Mutating a helical minibinder against an ACT domain-containing protein

The binder covered a surface of β-strands and short loops, where nonpolar side chains lay alongside polar and charged ones. This surface belonged to an ACT domain-containing protein from unclassified Candidatus Omnitrophota, and the sequence shown may be a single domain of it. All structures and binding effects here were predicted by a model, so experiments might show something different.

Target sequence: MIKNVKLAKEIVVMAEHKPGVFAAVASVLADRGISMTAVSAQAAGGVGLINFVADEHLRACDLLRKKKMPYHENGVLLVEVDDKPGIFRKLTSILASKKINILNVYGSAVKTYESCLLVLSTDNNQKASVLLRNAI

Starting binder, 66 residues: SELLVRIVVKGLRRLKELEAEAAQTGSVAAAQEAERLRKLLEQGLRMVWQQGPTPDQMRRIRAAVQ

Computed backbone of the complex, before any changes:
Amino acid sequence: MIKNVKLAKEIVVMAEHKPGVFAAVASVLADRGISMTAVSAQAAGGVGLINFVADEHLRACDLLRKKKMPYHENGVLLVEVDDKPGIFRKLTSILASKKINILNVYGSAVKTYESCLLVLSTDNNQKASVLLRNAI
Amino acid sequence: SELLVRIVVKGLRRLKELEAEAAQTGSVAAAQEAERLRKLLEQGLRMVWQQGPTPDQMRRIRAAVQ
């Protein structure tokens, strides 16, 4: 079941991939009590990329700016779902029915084992949000 | 920022090296690393375009692609 859908922002940091670079980003936030609600980290060819949603988005951005850590913000959908088989197929089918492309997906088990938070980037987040809300 | 552009340019040059290695040697590892890096650089290029790159920054990116 889709339980909740909202428009939000993720933070993206691209950095030279060295030991400890992702820990450094995480520490900037943790030192000020800001949680990364969902995180995706990837590395290849000396390049590192971390996408995350913070529980206090504007504070997270301000901290990264003060620490001179370049970042970017993207619009995303936060979709809370029941952790049941077929939920991702349902989400993707709804969006495909209106030719909305998913550009990125990552997620987290939010606080409990009962539900998941999915972070979606699409080529039309506004329309995707309406379609997914109608399926609640 | 200038730091983001430097990372992207360096990554584009590395991508070229990996693609050449894969083509020349048939290395599966190099091909897989190139594919992973290409996906990251697509995001990095999008970030650069969204920040509004300067003409010099665009020139450096174009040079690294060629």
């Amino acid at each position: 079941m889709i339980k909740n859908v909202k428009l939000a922002k993720e933070i993206v940091v691209m950095a030279e991939h060295k030991p400890g670079v992702f820990a450094a980003v995480a520490s900037v936030l943790a030192d000020r009590g800001i949680s990364m609600t969902a995180v995706s980290a990837q590395a290849a060819g000396g390049v590192g990329l971390i996408n995350f949603v913070a529980d206090e988005h504007l504070r997270a951005c301000d901290l990264l700016r003060k620490k001179k850590m370049p970042y970017h913000e993207n619009g995303v959908l936060l979709v809370e779902v029941d952790d049941k088989p077929g939920i991702f197929r349902k989400l993707t089918s709804i969006l495909a029915s209106k030719k909305i492309n998913i550009l990125n997906v990552y997620g987290s088990a939010v606080k409990t084992y009962e539900s998941c938070l999915l972070v979606l980037s699409t080529d039309n987040n506004q329309k995707a949000s309406v379609l997914l809300r109608n399926a609640i | 920022s200038e730091l983001l552009v430097r990372i992207v340019v360096k990554g584009l040059r590395r991508l070229k090296e990996l693609e050449a290695e894969a083509a020349q040697t048939g290395s599966v590892a190099a091909a897989q690393e190139a594919e992973r890096l290409r996906k990251l650089l697509e995001q990095g290029l999008r970030m650069v375009w969204q920040q509004g790159p300067t003409p010099d920054q665009m020139r450096r990116i174009r040079a690294a692609v060629q």

From the binder's first helix, Leu4 and Ile7 rested on target Met14, and Lys10 formed a salt bridge with target Glu16. From its second helix, Glu33, Leu37 and Leu40 covered the region around target Ala44. Each design was made from, and compared with, the best one so far, called the reference. All mutations were in the binder.

1. With Lys10Arg, Leu40Trp and Met47Thr, binding was predicted to be far weaker. No reliable pose emerged. Leu40 had nestled among target residues including Ala44, Val47 and Leu49, where tryptophan may have been too large, although either accompanying mutation could also have contributed.

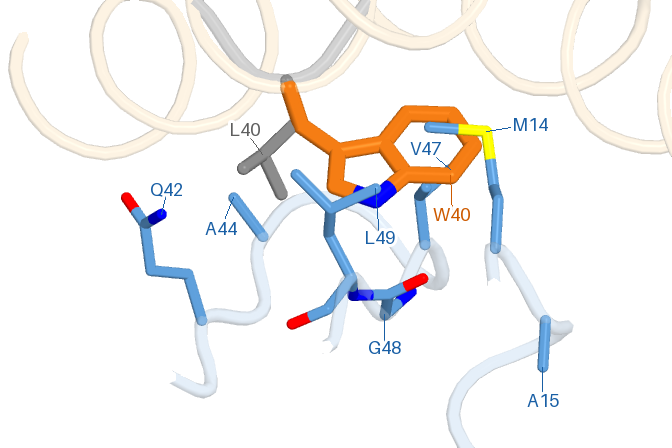
Leu40Trp laid onto the reference pose near target Ala44, Val47 and Leu49, with the old side chain gray, the new one orange and target residues blue. The close-ups each come from a single predicted structure, whose polar contacts are dashed; the description keeps to bonds found in a majority of the models.

2. Gly11Trp and Glu33Ile gave a design predicted to bind much more weakly, and its placement was uncertain. Gly11 had only grazed target Val47, perhaps leaving little room for a ring. Isoleucine's side chain could not replace the hydrogen bond from Glu33 to the backbone of target Gly45.

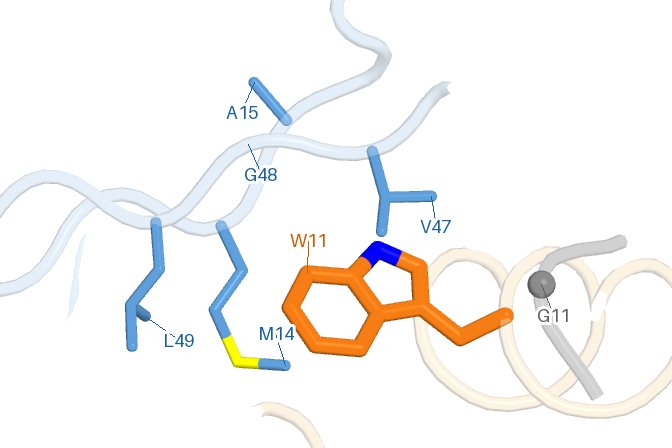
Gly11Trp beside target Met14, Ala15 and Val47.

3. Arg14Ile with Gln50Arg left predicted binding about the same. Ile14 lay against target Gly45 as arginine had, while Arg50 kept contact with target His72 but lost the hydrogen bond. That bond therefore seemed dispensable, but the reference was not replaced.

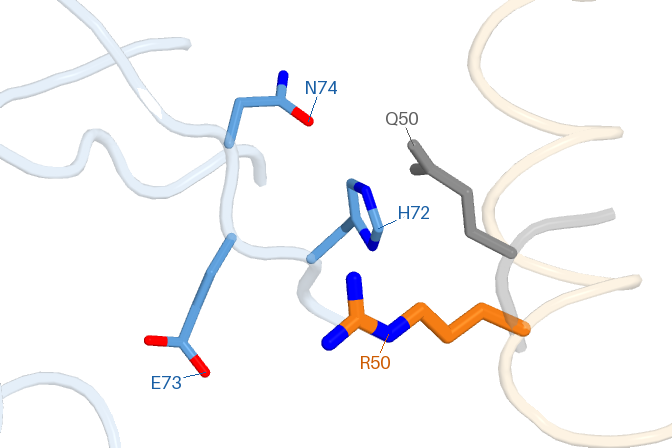
Gln50Arg near target His72, Glu73 and Asn74.

4. The design carrying Glu33Leu, Leu37Phe and Gln50His was predicted to bind far more weakly. It had no dependable pose to inspect. Glu33 and Leu37 had both met target Ala44 and Gly45, so removing a hydrogen-bonding group while adding bulk may have spoiled the fit at this turn.

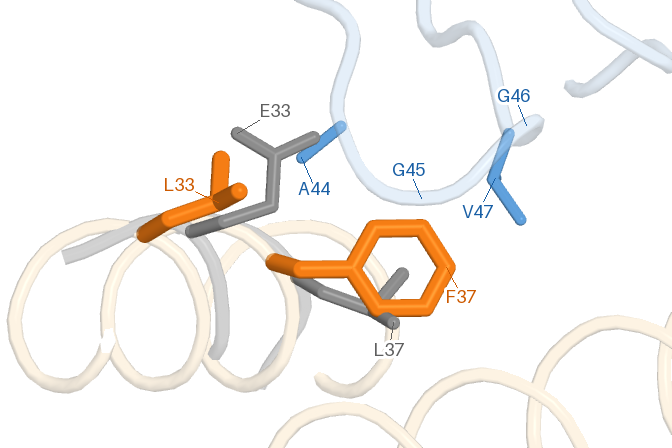
Leu37Phe and Glu33Leu laid onto the reference pose by target Ala44, Gly45 and Val47.

5. Leu3Glu, Leu40Ile and Arg62Tyr together weakened predicted binding greatly, leaving the new contacts unknown. Leu3 had rested on target Pro70, a nonpolar ring that may suit a charge poorly. Leu40 had been central to the interface, whereas Arg62, in the third helix, had no lasting contact. Their effects could not be separated.

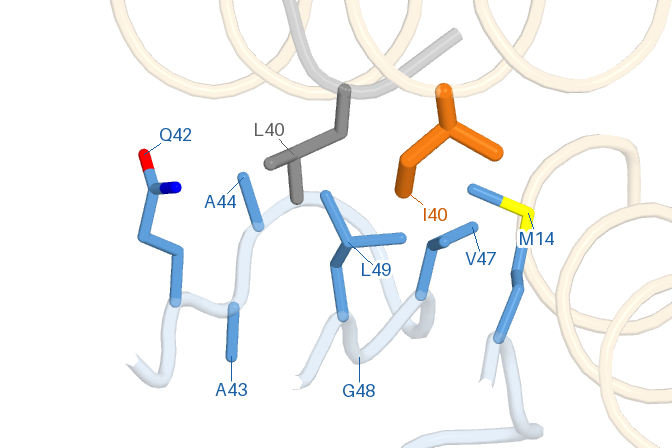
Leu40Ile laid onto the reference pose among target Gln42, Ala44, Val47 and Leu49.

6. After Ser1Asp and Gln43His, the binder was expected to hold about as tightly as before. Asp1 merely brushed target Lys68 and Pro70. His43 retained glutamine's contact with target Leu49 and also reached Val12, with no evident net benefit, and neither mutation was kept.

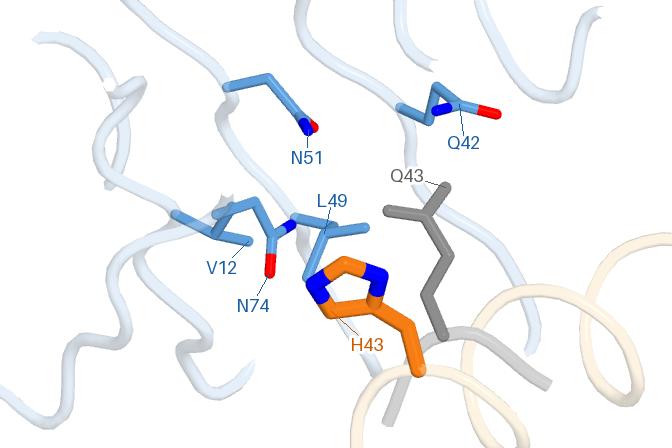
Gln43His near target Val12, Leu49 and Asn51.

7. Leu4Phe plus Arg36Tyr led to much weaker predicted binding, with no trustworthy arrangement of the complex. Leu4 had leaned on target Met14, and Arg36 had hardly reached target Ala44. One or both aromatic rings may have been difficult to accommodate.

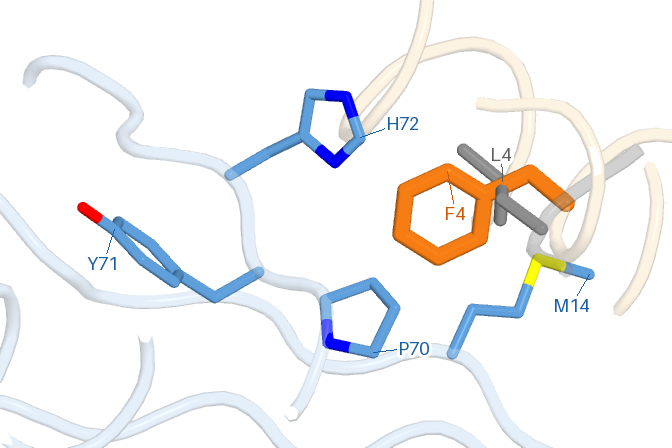
Leu4Phe beside target Met14, Pro70 and His72.

8. With Leu4Ala and Leu40Pro, the binder was predicted to bind more weakly. Ala4 met target Pro70 instead of Met14, and Pro40 kept target Val47 and Leu49 but lost Gln42, Ala43 and Ala44. Other contacts shifted, with binder Arg46 replacing Gln50 against target His72. Smaller side chains, and proline's tendency to distort helices, plausibly loosened the fit.

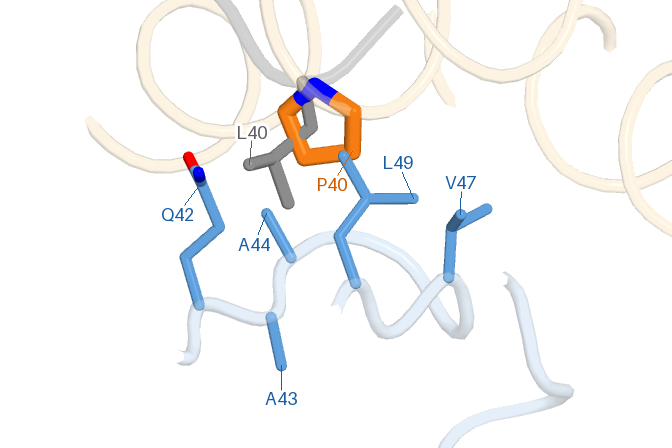
Leu40Pro facing target Gln42, Ala44, Val47 and Leu49.

9. Ile7Phe and Leu37Thr sharply weakened modelled binding, and the binder could not be placed with confidence. Ile7 and Leu37 had converged on target Val47 from different helices. A rigid ring on one side and a shorter, more polar residue on the other probably matched it less well.

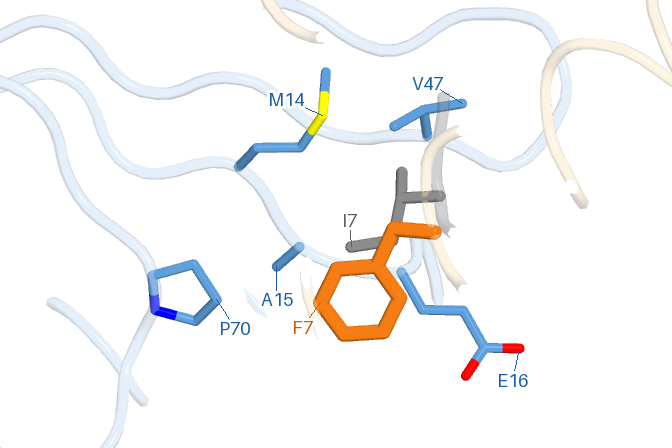
Ile7Phe near target Met14, Ala15 and Val47.

10. Combining Ile7Lys, Leu37Asn and Met47Glu produced a design predicted to bind far more weakly, without a credible pose. The original side chains had covered nonpolar target residues including Val12, Met14 and Val47. Burying charged or polar replacements there would likely cost them favorable interactions with water.

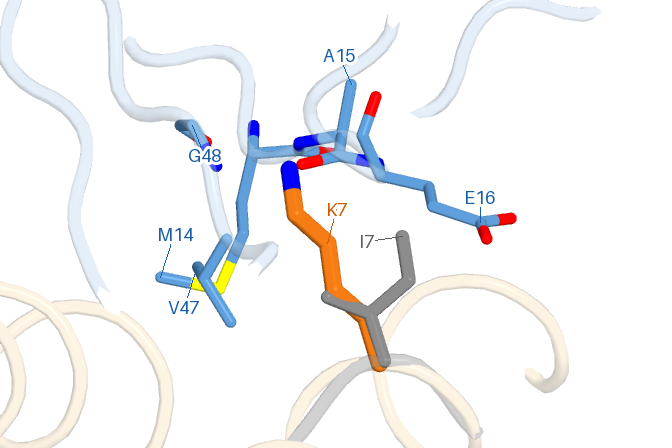
Ile7Lys laid onto the reference pose by target Met14, Glu16 and Val47.

11. With Leu40Ile and Arg46Gly, the binder was predicted to bind more tightly, and it became the reference. Ile40 touched the same target residues as leucine, and position 46 had no persistent contact before or after. Binder Gln43 gained a hydrogen bond to target Asn51, suggesting a subtle adjustment that could not be credited to either mutation alone. The result also implied that Ile40 by itself did not explain design 5.

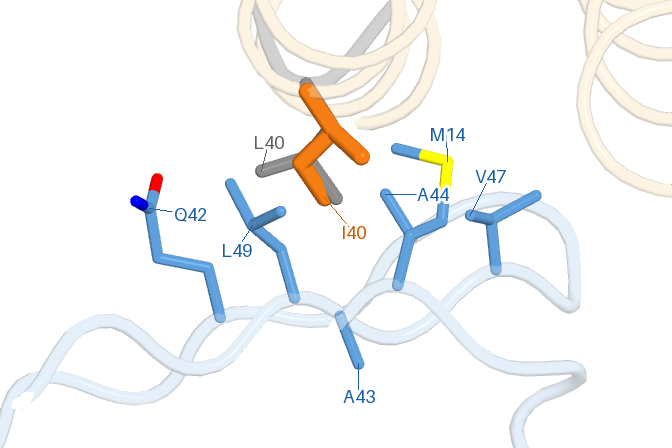
Leu40Ile among target Gln42, Ala43, Ala44, Val47 and Leu49.

12. Adding Lys10Arg and Glu33Pro to this reference made predicted binding much weaker. Arg10 preserved the salt bridge with target Glu16, but Pro33 lost the hydrogen bond to target Gly45 and scarcely reached Ala44. Proline was thus the likelier cause, although it was not tested alone.

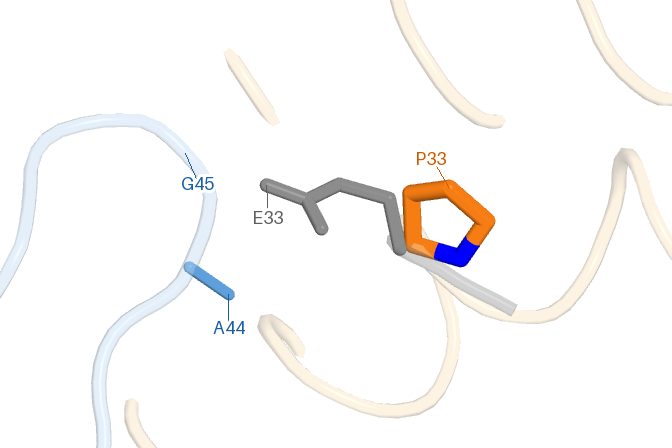
Glu33Pro beside target Ala44 and Gly45.

13. Leu4Gln and Met47Tyr made little difference to predicted binding and were not retained. Gln4 formed hydrogen bonds to target His72 and the Met14 backbone, while Tyr47 formed one to target Asn74. These bonds may only have repaid the cost of taking polar groups out of water.

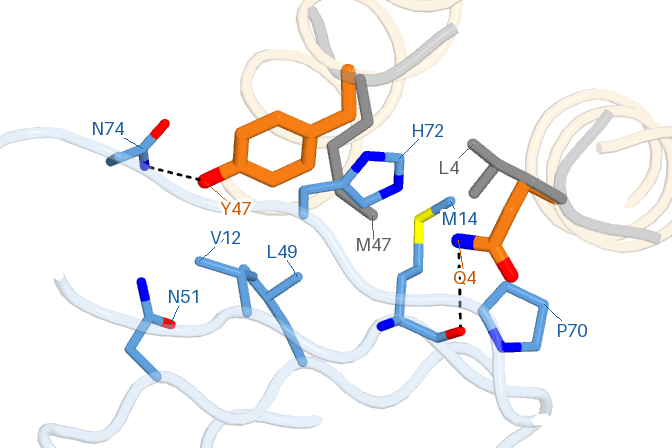
Met47Tyr and Leu4Gln near target Val12, Met14, His72 and Asn74.

14. The design with Val8Leu and Leu37Phe was predicted to bind much more weakly. Leu8 settled against target Met14, and Phe37 kept leucine's partners. However, binder Arg14 left target Gly45, and binder Gln43 lost its bond to target Asn51. The added bulk may have nudged the helices out of position.

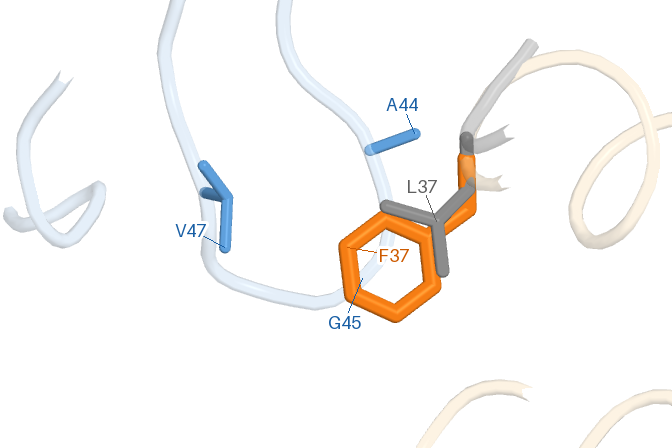
Leu37Phe against target Ala44, Gly45 and Val47.

15. Leu3His, Met47Leu and Val48Phe yielded tighter predicted binding, and all were carried into the new reference. His3 stayed on target Pro70 and added a hydrogen bond to the Met14 backbone. Leu47 met target Val12 and His72, where methionine had met Met14 and His72, while Phe48 made no consistent contact. Binder Leu4 gained target His72 as binder Gln50 lost it, and binder Ile7 reached target Glu16. The new bond and repacking may both have helped, but no mutation was isolated.

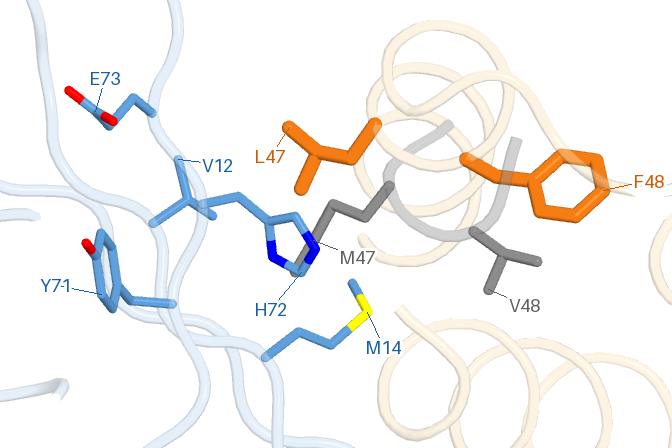
Met47Leu and Val48Phe with target Val12, Met14 and His72.

16. For Ser1Ile, Glu33Ile and Gln43Glu, the prediction was far weaker binding, with the pose unresolved. Ser1 had been peripheral, but Glu33 and Gln43 had formed hydrogen bonds to target Gly45 and Asn51, respectively. Removing the former bond and placing a charge beside target Leu49 were both plausible costs.

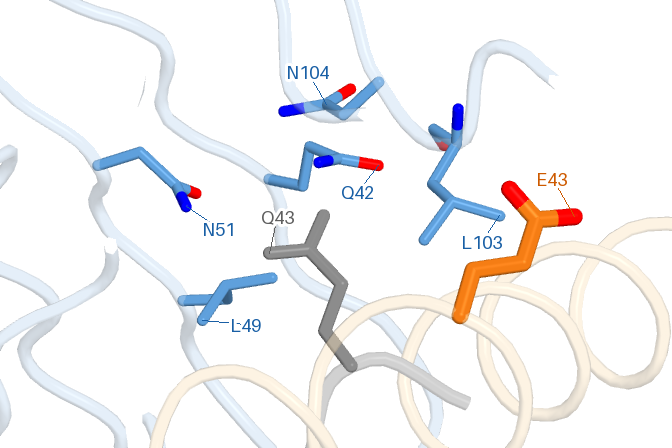
Gln43Glu laid onto the reference pose near target Gln42, Leu49 and Asn51.

17. A binder bearing Leu4Phe, Lys10Arg and Arg14Gln was predicted to bind much more weakly. All three positions kept their partners, Phe4 added target Tyr71, and binder Gln51 gained a hydrogen bond to target His72. The contacts did not explain the loss.

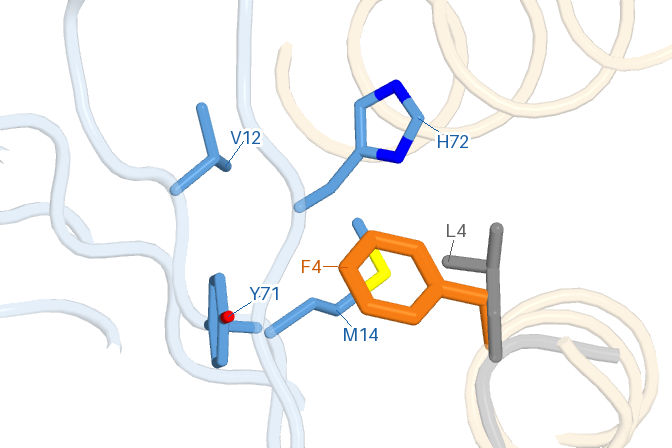
Leu4Phe near target Met14, Tyr71 and His72.

Design 15 was the best overall and was predicted to bind far more tightly than the start, with a confidently modelled interface. It carried Leu3His, Leu40Ile, Arg46Gly, Met47Leu and Val48Phe.

Final binder: SEHLVRIVVKGLRRLKELEAEAAQTGSVAAAQEAERLRKILEQGLGLFWQQGPTPDQMRRIRAAVQ

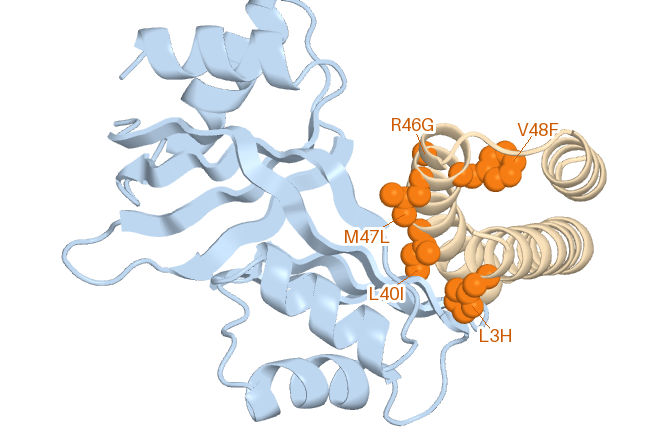
The final complex, with the target pale blue, the binder pale orange and side chains that differ from the start as orange spheres.

Against this target, the predictions favored a core of medium-sized aliphatic side chains. Binder Leu4 and Ile7 covered target Met14, binder Leu37 and Ile40 covered target Ala44 and Val47, and binder Leu47 met target Val12 and His72. Around that core they favored polar partners: binder His3 and Glu33 for the target backbone at Met14 and Gly45, binder Lys10 for target Glu16, and binder Gln43 for target Asn51. Binder positions 1, 14 and 50 tolerated some change.

Because mutations always came in groups, the cautions were less certain. The predictions disfavored designs with phenylalanine at binder positions 4, 7 or 37, tryptophan at 11 or 40, proline at 40, polar residues at 7 or 37, arginine at 10, or any tested replacement of Glu33. They appeared to reward a close fit of size and polarity more than simply adding contacts.